# Mutating a nanobody against a Paenibacillus peptidase A2 domain-containing protein

Our target is a peptidase A2 domain-containing protein from Paenibacillus, possibly just one domain of it.

Target sequence: MKLNMIYGLPFVDAVFSHRGKEITVSNVLIDTGSATTLLSAEIALELGLEPELTDTIQTMRGVGGKEFVYEKNLDKLTLDSASILEYTIQIGDMDYGIHINAIIGTDFLTNAKIVVDLSELEIYVKVK

Starting nanobody, numbered sequentially along the chain: EVQLVESGGGLVQAGGSLRLSCVASGIDIEGAILAWYRQPPGNERDWVATIWSSTTLYADSVKGRFTVSRDNAKNTLYLQMNSLEPEDTATYYCWDFANRIWGQGTLVTVSS

This is the structural model for those sequences.
């Protein structure tokens, strides 16, 4: 899968699936500096992933102060040829000054065995 | 001590309007994930609206009639309710997702 380099940052498309709905999300940042995988609130709402009373809330510390995210169990997350079922993601406002719809963190990259090749500007699933 | 105190409920005729307030103390509502829920007589609490950061969400039953907002300087969450219907009769509660705390509620009665 080819990386789309925007502002010097690596972007891809990924497929988020929940409750029979499936959205191909563009402007997904590959971020080895993030331990967690995040989806924008706007897209999460299209998938029916709104905040509920029982949801876990996390506090994140950003440049602008405290940020809150809520956690959801997503039915499936697909990146390139890799799919992970029943995947815990975080949902947030994602107001970073550039257009980002989701962030794929090291949690997913390691679990799905993704190789990020910045020399060839691509990602792929490590075989074997 | 964290507290949420709702006010502004009362008796109103169908088609009327009310504005509910939820005053928070012991927490800062700026950037918080906050919601309005309502409990009709003899029923479970139903979700009404959620606000956090720049995002607002509404239940289908209230879209276009209700507006959630906040005033960070007053540490207060609001619910503007327009075009009220008898089905809107309920005790209205505010909820803070991070601290998992309810207010005591304010009763809204809509007469036909």
């Amino acid at each position: 899968m080819k990386l789309n380099m925007i502002y010097g940052l690596p972007f891809v498309d990924a497929v988020f699936s929940h409750r029979g709905k499936e959205i191909t999300v563009s402007n997904v940042l590959i971020d080895t500096g993030s331990a967690t995988t995040l989806l924008s609130a706007e897209i999460a709402l299209e998938l029916g992933l709104e905040p509920e009373l029982t949801d876990t809330i996390q506090t994140m510390r950003g440049v602008g102060g405290k940020e809150f995210v809520y956690e959801k169990n997503l039915d499936k997350l697909t990146l390139d040829s890799a799919s992970i079922l029943e995947y815990t993601i975080q949902i947030g406002d994602m107001d970073y000054g550039i257009h980002i719809n989701a962030i794929i963190g090291t949690d997913f990259l390691t679990n799905a065995k993704i190789v990020v090749d910045l020399s060839e500007l691509e990602i792929y699933v490590k075989v074997k | 001590e964290v507290q949420l105190v709702e006010s502004g409920g009362g008796l109103v005729q169908a088609g009327g309007s009310l504005r509910l307030s939820c005053v928070a103390s012991g927490i800062d509502i700026e950037g918080a994930i906050l919601a309005w829920y309502r409990q009709p007589p003899g029923n479970e609490r139903d979700w009404v609206a959620t606000i956090w950061s720049s995002t607002t969400l509404y239940a289908d039953s209230v879209k276009g009639r209700f507006t959630v907002s906040r005033d960070n300087a007053k540490n207060t969450l609001y619910l503007q309710m327009n075009s009220l219907e008898p089905e809107d009769t309920a005790t209205y509660y505010c909820w803070d997702f991070a601290n998992r705390i309810w207010g005591q509620g304010t009763l809204v009665t809509v007469s036909s």

Every structure and binding effect we discuss is a prediction, and nothing has been measured.

## Round 1: arginine 100 to isoleucine

We begin in the nanobody's CDR3 loop, where Arg100 hydrogen-bonds to the backbone of the target's Leu53 and Asp55. Isoleucine ranks far worse, so we keep the starting design as our parent sequence. The mutant cannot be placed reliably on the target. Arginine's hydrogen bonds, which an isoleucine side chain cannot make, may be an anchor.

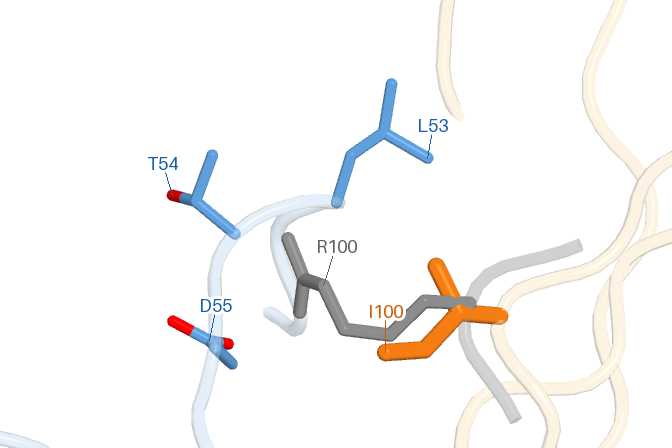
Arginine 100 (gray) to isoleucine (orange), with the target's Leu53, Thr54 and Asp55 in blue. Throughout, dashed lines are the polar contacts of just the one model drawn; the text goes by what most predictions agree on, which may be fewer bonds.

## Round 2: serine 53 to glutamine

Now to CDR2, where Ser53 rests against the target's Asp93 and hydrogen-bonds to it. The calculation disfavors glutamine. It still touches Asp93 but loses the hydrogen bond, and new contacts elsewhere do not compensate. Perhaps the longer side chain fits awkwardly here.

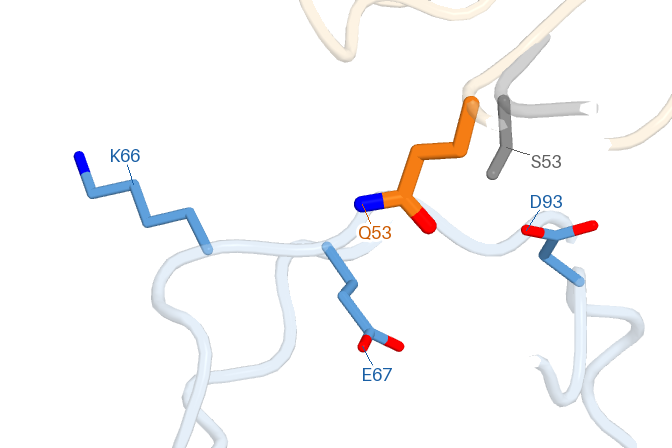
Serine 53 to glutamine, with target Lys66, Glu67 and Asp93.

## Round 3: serine 54 to arginine

Next door, the nanobody's Ser54 also hydrogen-bonds to target Asp93. With arginine, the ranking hardly moves, and the parent sequence stays. Arg54 forms a salt bridge with target Asp95 instead, apparently trading one polar interaction for another of similar value.

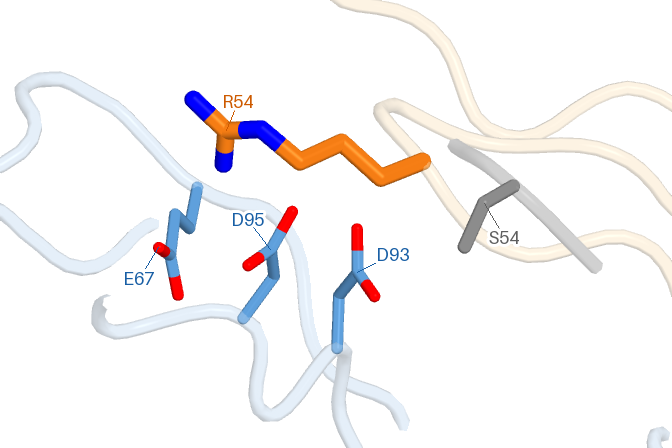
Serine 54 to arginine, with target Glu67, Asp93 and Asp95.

## Round 4: alanine 98 to valine

Ala98, in CDR3, lies against Phe68 on a target strand. Valine ranks better and enters the parent sequence. It meets the same ring, and its larger nonpolar surface probably covers it more fully. Elsewhere, the nanobody's Trp47 gains contact with target Leu45 and Glu50, while its Arg100 loses the bond to Asp55.

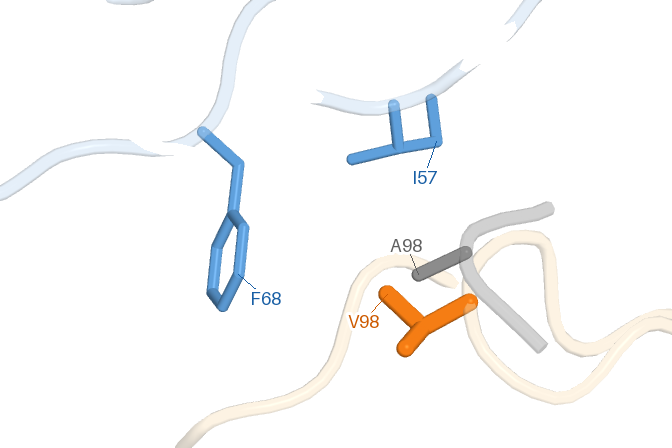
Alanine 98 to valine, with target Ile57 and Phe68.

## Round 5: threonine 50 to alanine

In this parent sequence, Thr50 of CDR2 sits against the target's Pro51. Shortening it is disfavored by the calculation. Alanine only grazes the proline, so lost packing is the likely cost, even though the nanobody's Arg100 regains its bond to Asp55.

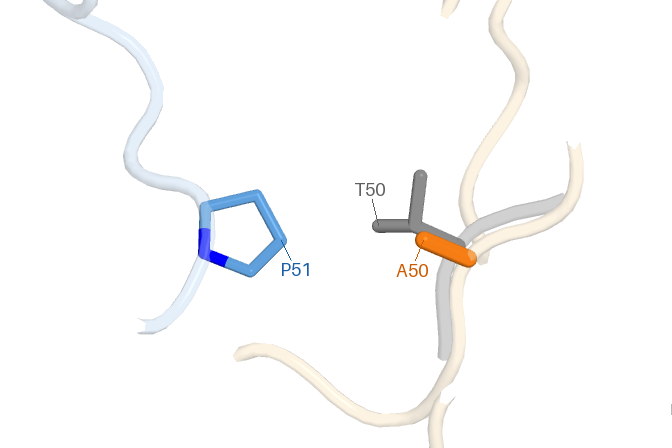
Threonine 50 to alanine, with target Pro51.

## Round 6: serine 54 to asparagine

Back to the nanobody's Ser54, whose side chain now hydrogen-bonds to target Asp93 and Asp95, while its backbone also bonds to Asp93. Asparagine makes no real difference and is not kept. Only the bond to Asp95 survives, which suggests that this position's links to Asp93 are dispensable.

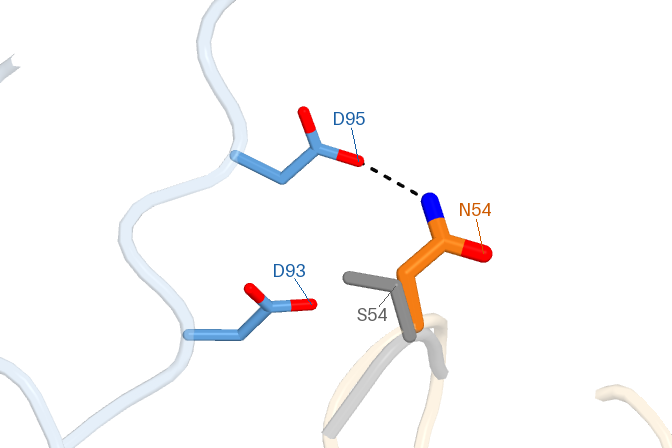
Serine 54 to asparagine, with target Asp93 and Asp95.

## Round 7: tryptophan 52 to leucine

Here we have a bulky CDR2 residue, Trp52, touching the target's Ala41, Tyr70 and Gly92. The calculation favors leucine, and we carry it forward.

Leu52 keeps Ala41 and Gly92 but gives up Tyr70. Look at its neighbors in the loop: Ser53 swaps its side-chain bond to target Asp93 for a backbone bond, and Thr55 adds a backbone bond to Asp93 and reaches target Glu42. A smaller hydrophobic residue may let the loop settle more comfortably.

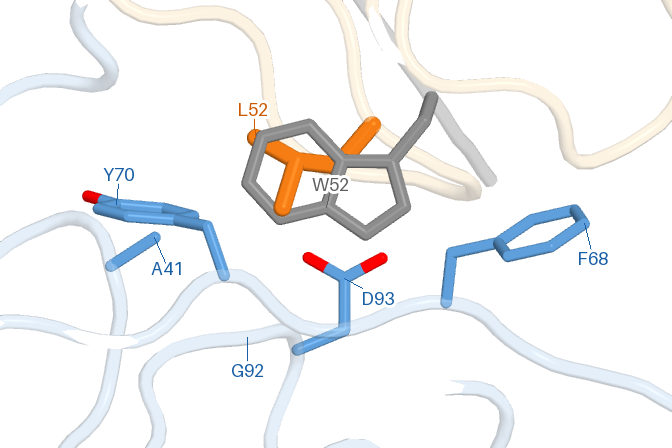
Tryptophan 52 to leucine, with target Ala41, Phe68, Tyr70, Gly92 and Asp93.

## Round 8: threonine 50 to valine

We return to the nanobody's Thr50, against target Pro51. Valine ranks about level, so threonine stays. The proline contact persists, although the nanobody's Leu52 and Leu57 lose some packing. Taken with alanine, this suggests that the branched shape matters more than the hydroxyl.

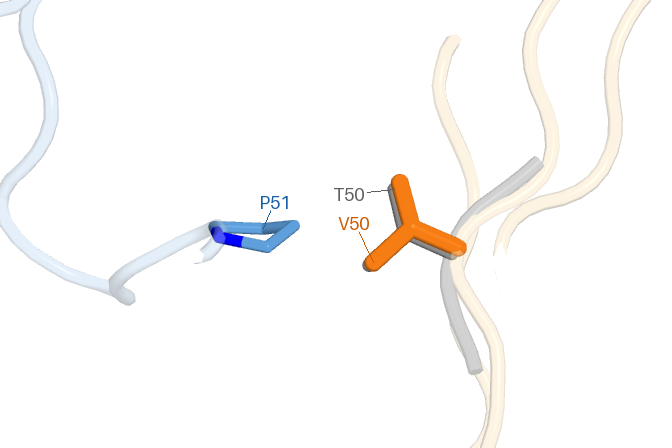
Threonine 50 to valine, with target Pro51.

## Round 9: tyrosine 58 to methionine

Tyr58, in CDR2, only brushes the target's Leu45. The calculation is indifferent to methionine, and we leave it behind. It is just as marginal a contact, so the position probably contributes little.

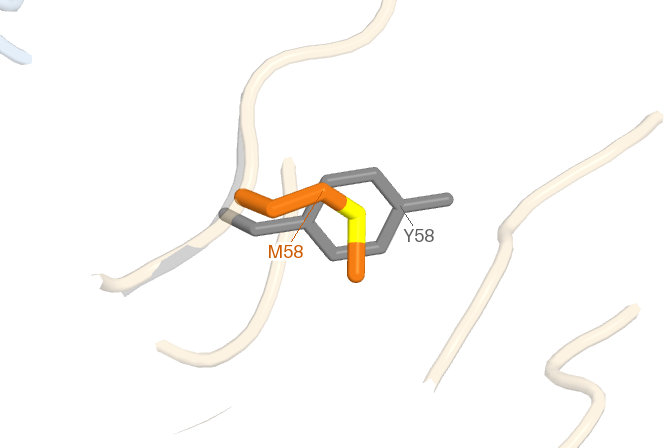
Tyrosine 58 to methionine, with no target residue close enough to draw.

## Round 10: serine 54 to alanine

The nanobody's Ser54 currently bonds to target Asp93 through both backbone and side chain. Alanine ranks much the same and is not adopted. The backbone bond alone remains. With arginine and asparagine also neutral, the side chain here seems to matter little.

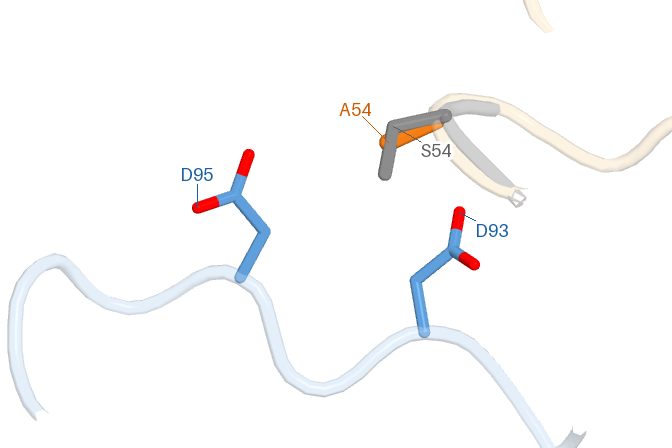
Serine 54 to alanine, with target Asp93 and Asp95.

## Round 11: alanine 32 to serine

Over in CDR1, Ala32 makes only glancing contact with the target's Phe68. Serine is favored by the calculation and joins the parent sequence. Yet it scarcely touches Phe68 either, and the nanobody's Ile33 loses contact with target Ile57. The contacts do not explain this gain.

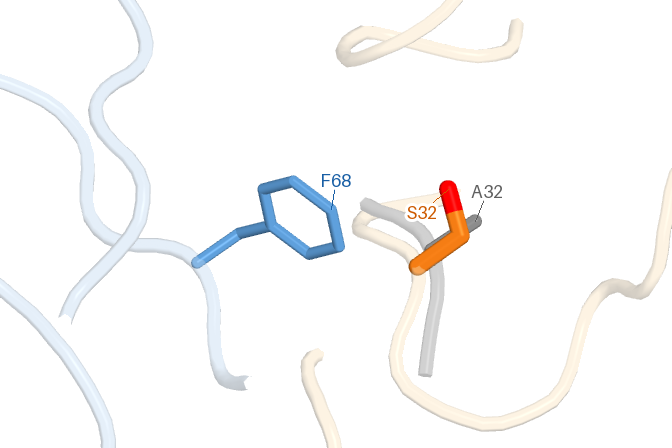
Alanine 32 to serine, with target Phe68.

## Round 12: threonine 55 to serine

Thr55, in CDR2, leans on target Glu42 and bonds to Asp93 through backbone and hydroxyl. Serine leaves the ranking essentially unchanged, so we retain threonine. The hydrogen bonds survive while the Glu42 contact goes, implying that the methyl group adds little.

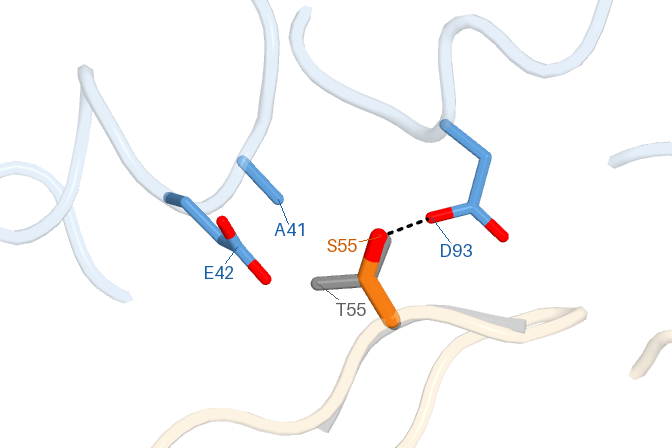
Threonine 55 to serine, with target Ala41, Glu42 and Asp93.

## Round 13: tryptophan 95 to proline

At the base of CDR3, Trp95 lies against Leu53 in a target loop. The proline mutant ranks far worse. It still touches Leu53, and the nanobody's Phe97 now does too. But proline offers much less surface, lacks a backbone NH and restricts the chain, so it may both weaken packing and distort CDR3.

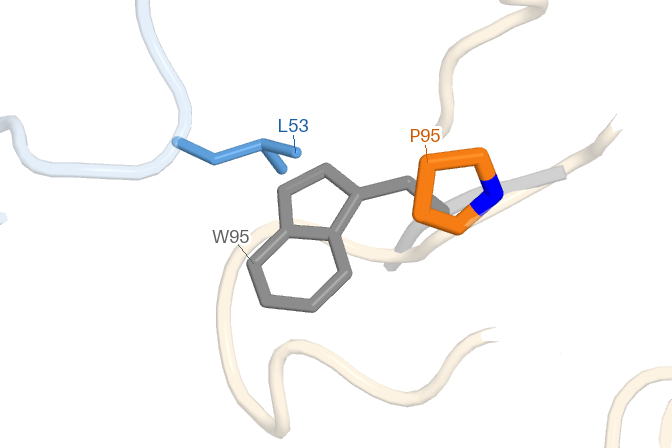
Tryptophan 95 to proline, with target Leu53.

## Round 14: leucine 52 to lysine

The nanobody's Leu52 nestles against target Ala41 and Gly92. Lysine is strongly disfavored by the calculation.

That happens despite salt bridges to target Glu67 and Asp93 and a hydrogen bond to the backbone of Phe68. The Ala41 and Gly92 packing disappears, as do the backbone bonds from the nanobody's Ser53 and Ser54 to Asp93. The charge pairs probably cannot repay the cost of stripping water from lysine and unsettling the loop.

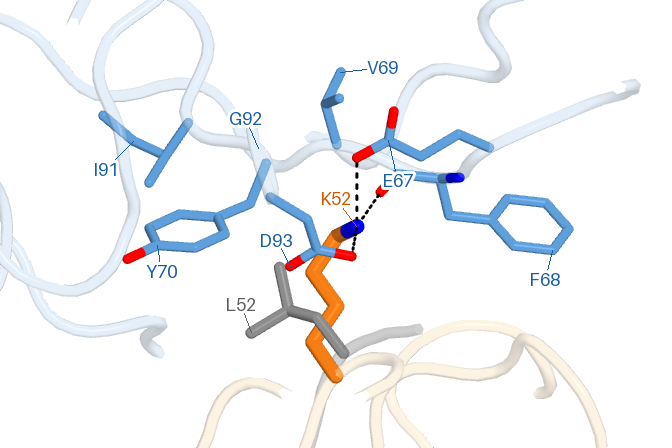
Leucine 52 to lysine, with target Glu67, Phe68, Gly92 and Asp93.

## Round 15: arginine 100 to tryptophan

In the current parent sequence, the nanobody's Arg100 bonds to the backbone of both target Leu53 and Asp55. Tryptophan ranks worse. It loses those bonds and merely skims Leu53. As with isoleucine, hydrophobic bulk seems a poor substitute for a long, flexible hydrogen-bond donor.

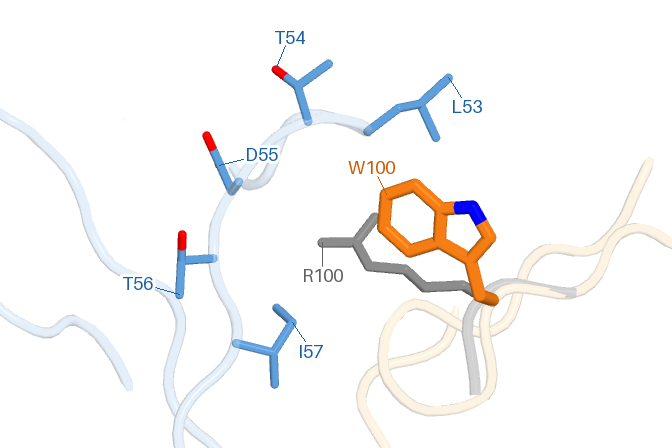
Arginine 100 to tryptophan, with target Leu53, Thr54, Asp55, Thr56 and Ile57.

## Round 16: serine 53 to alanine

The nanobody's Ser53 now bonds to target Asp93 through its backbone alone. We see no appreciable change with alanine, and serine stays. The backbone bond is preserved. Recalling glutamine in an earlier parent sequence, we can infer that smallness may matter more than the hydroxyl.

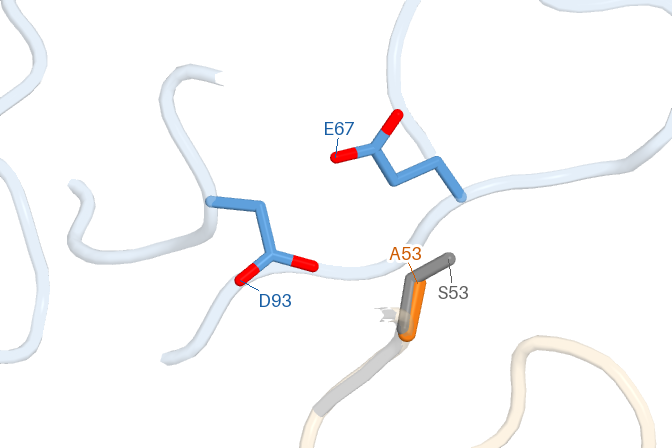
Serine 53 to alanine, with target Glu67 and Asp93.

## Round 17: leucine 57 to phenylalanine

Leu57, in CDR2, fits between target Pro51 and the helix bearing Ala41, Glu42 and Leu45. The calculation disfavors phenylalanine. The ring trades Glu42 for Glu50, and the neighbors rearrange: the nanobody's Trp47 loses target Leu45, while its Leu52 leaves Ala41 for Tyr70 and Asp93. The ring is probably too bulky for this spot.

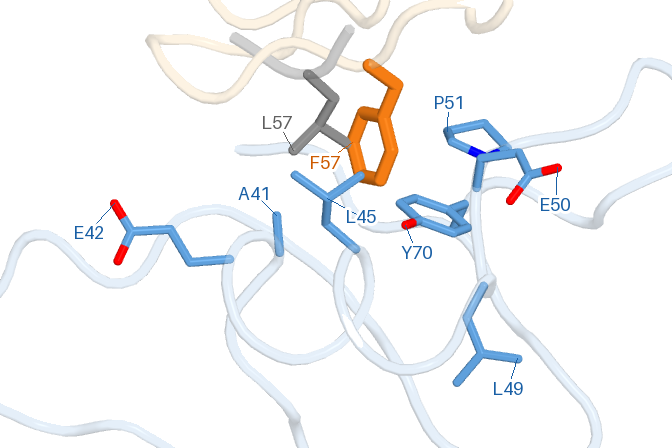
Leucine 57 to phenylalanine, with target Ala41, Glu42, Leu45, Glu50 and Pro51.

## Round 18: valine 98 to alanine

This mutation reverses round 4, at the CDR3 position that contacts target Phe68. Alanine ranks worse, so valine remains. Alanine still reaches the ring and no other contacts change, supporting the idea that valine's extra nonpolar surface is what helps.

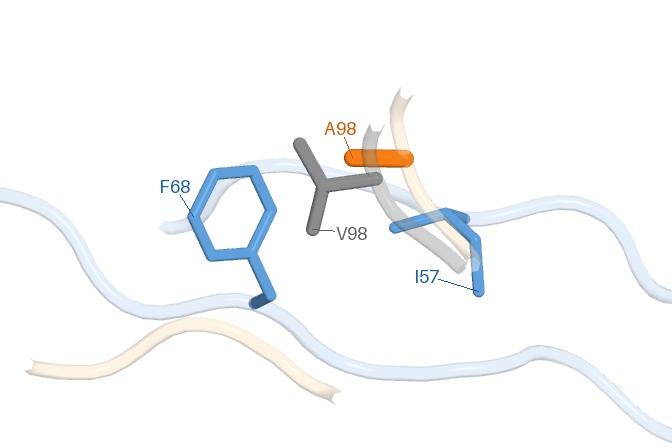
Valine 98 to alanine, with target Ile57 and Phe68.

## Round 19: phenylalanine 97 to tyrosine

Phe97, in CDR3, touches the target's Pro51, Glu52 and Ile57. Tyrosine ranks better, and we keep it. The ring holds on to Pro51 and Ile57 but leaves Glu52, and the nanobody's Trp47 gains contact with Pro51. No new hydrogen bond to the target appears, so a subtle repacking is our tentative explanation.

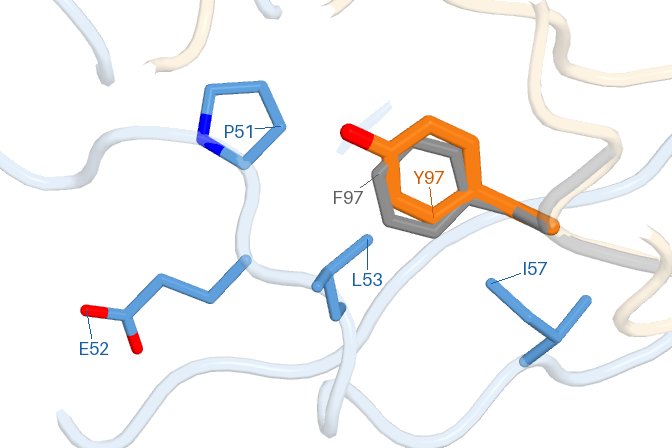
Phenylalanine 97 to tyrosine, with target Pro51, Glu52, Leu53 and Ile57.

## What the predictions favor

The best design carries four mutations: alanine 32 to serine, tryptophan 52 to leucine, phenylalanine 97 to tyrosine and alanine 98 to valine. It ranks far better than the start, and its interface is predicted with confidence.

Final nanobody: EVQLVESGGGLVQAGGSLRLSCVASGIDIEGSILAWYRQPPGNERDWVATILSSTTLYADSVKGRFTVSRDNAKNTLYLQMNSLEPEDTATYYCWDYVNRIWGQGTLVTVSS

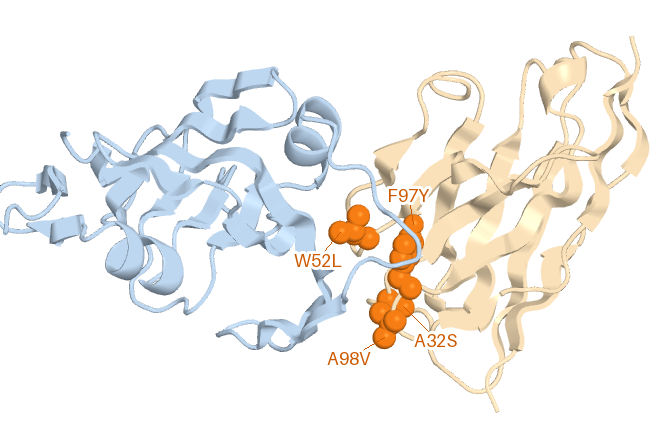
The final complex, with the target in pale blue, the nanobody in pale orange and the side chains that differ from the start as orange spheres.

So what does this target want? First, the predictions favor well-fitted nonpolar packing. The nanobody's Trp95, with framework residues Tyr37 and Trp102, surrounds target Leu53. Its Tyr97 spans Pro51 and Ile57, while its Val98 and Ile33 meet Phe68. Toward the target's helix and Pro51, leucine is preferred at nanobody positions 52 and 57, with threonine or valine at 50 and Trp47 alongside.

Second, they favor polar anchors: the nanobody's Arg100 reaching the backbone of target Leu53 and Asp55, and CDR2 positions 53 to 55 bonding to Asp93, largely through their backbone. Small residues suit 53 and 55, while 54 and 58 tolerate the changes tried. Serine is preferred at 32, for reasons we cannot see.

What we should avoid in the nanobody, on these predictions, is a hydrophobic replacement for Arg100, proline at 95, lysine at 52, glutamine at 53, large rings at 52 or 57, and trimming 50 or 98 to alanine. The target offers plenty of acidic side chains, but neither mutation that adds a salt bridge to them improves the ranking.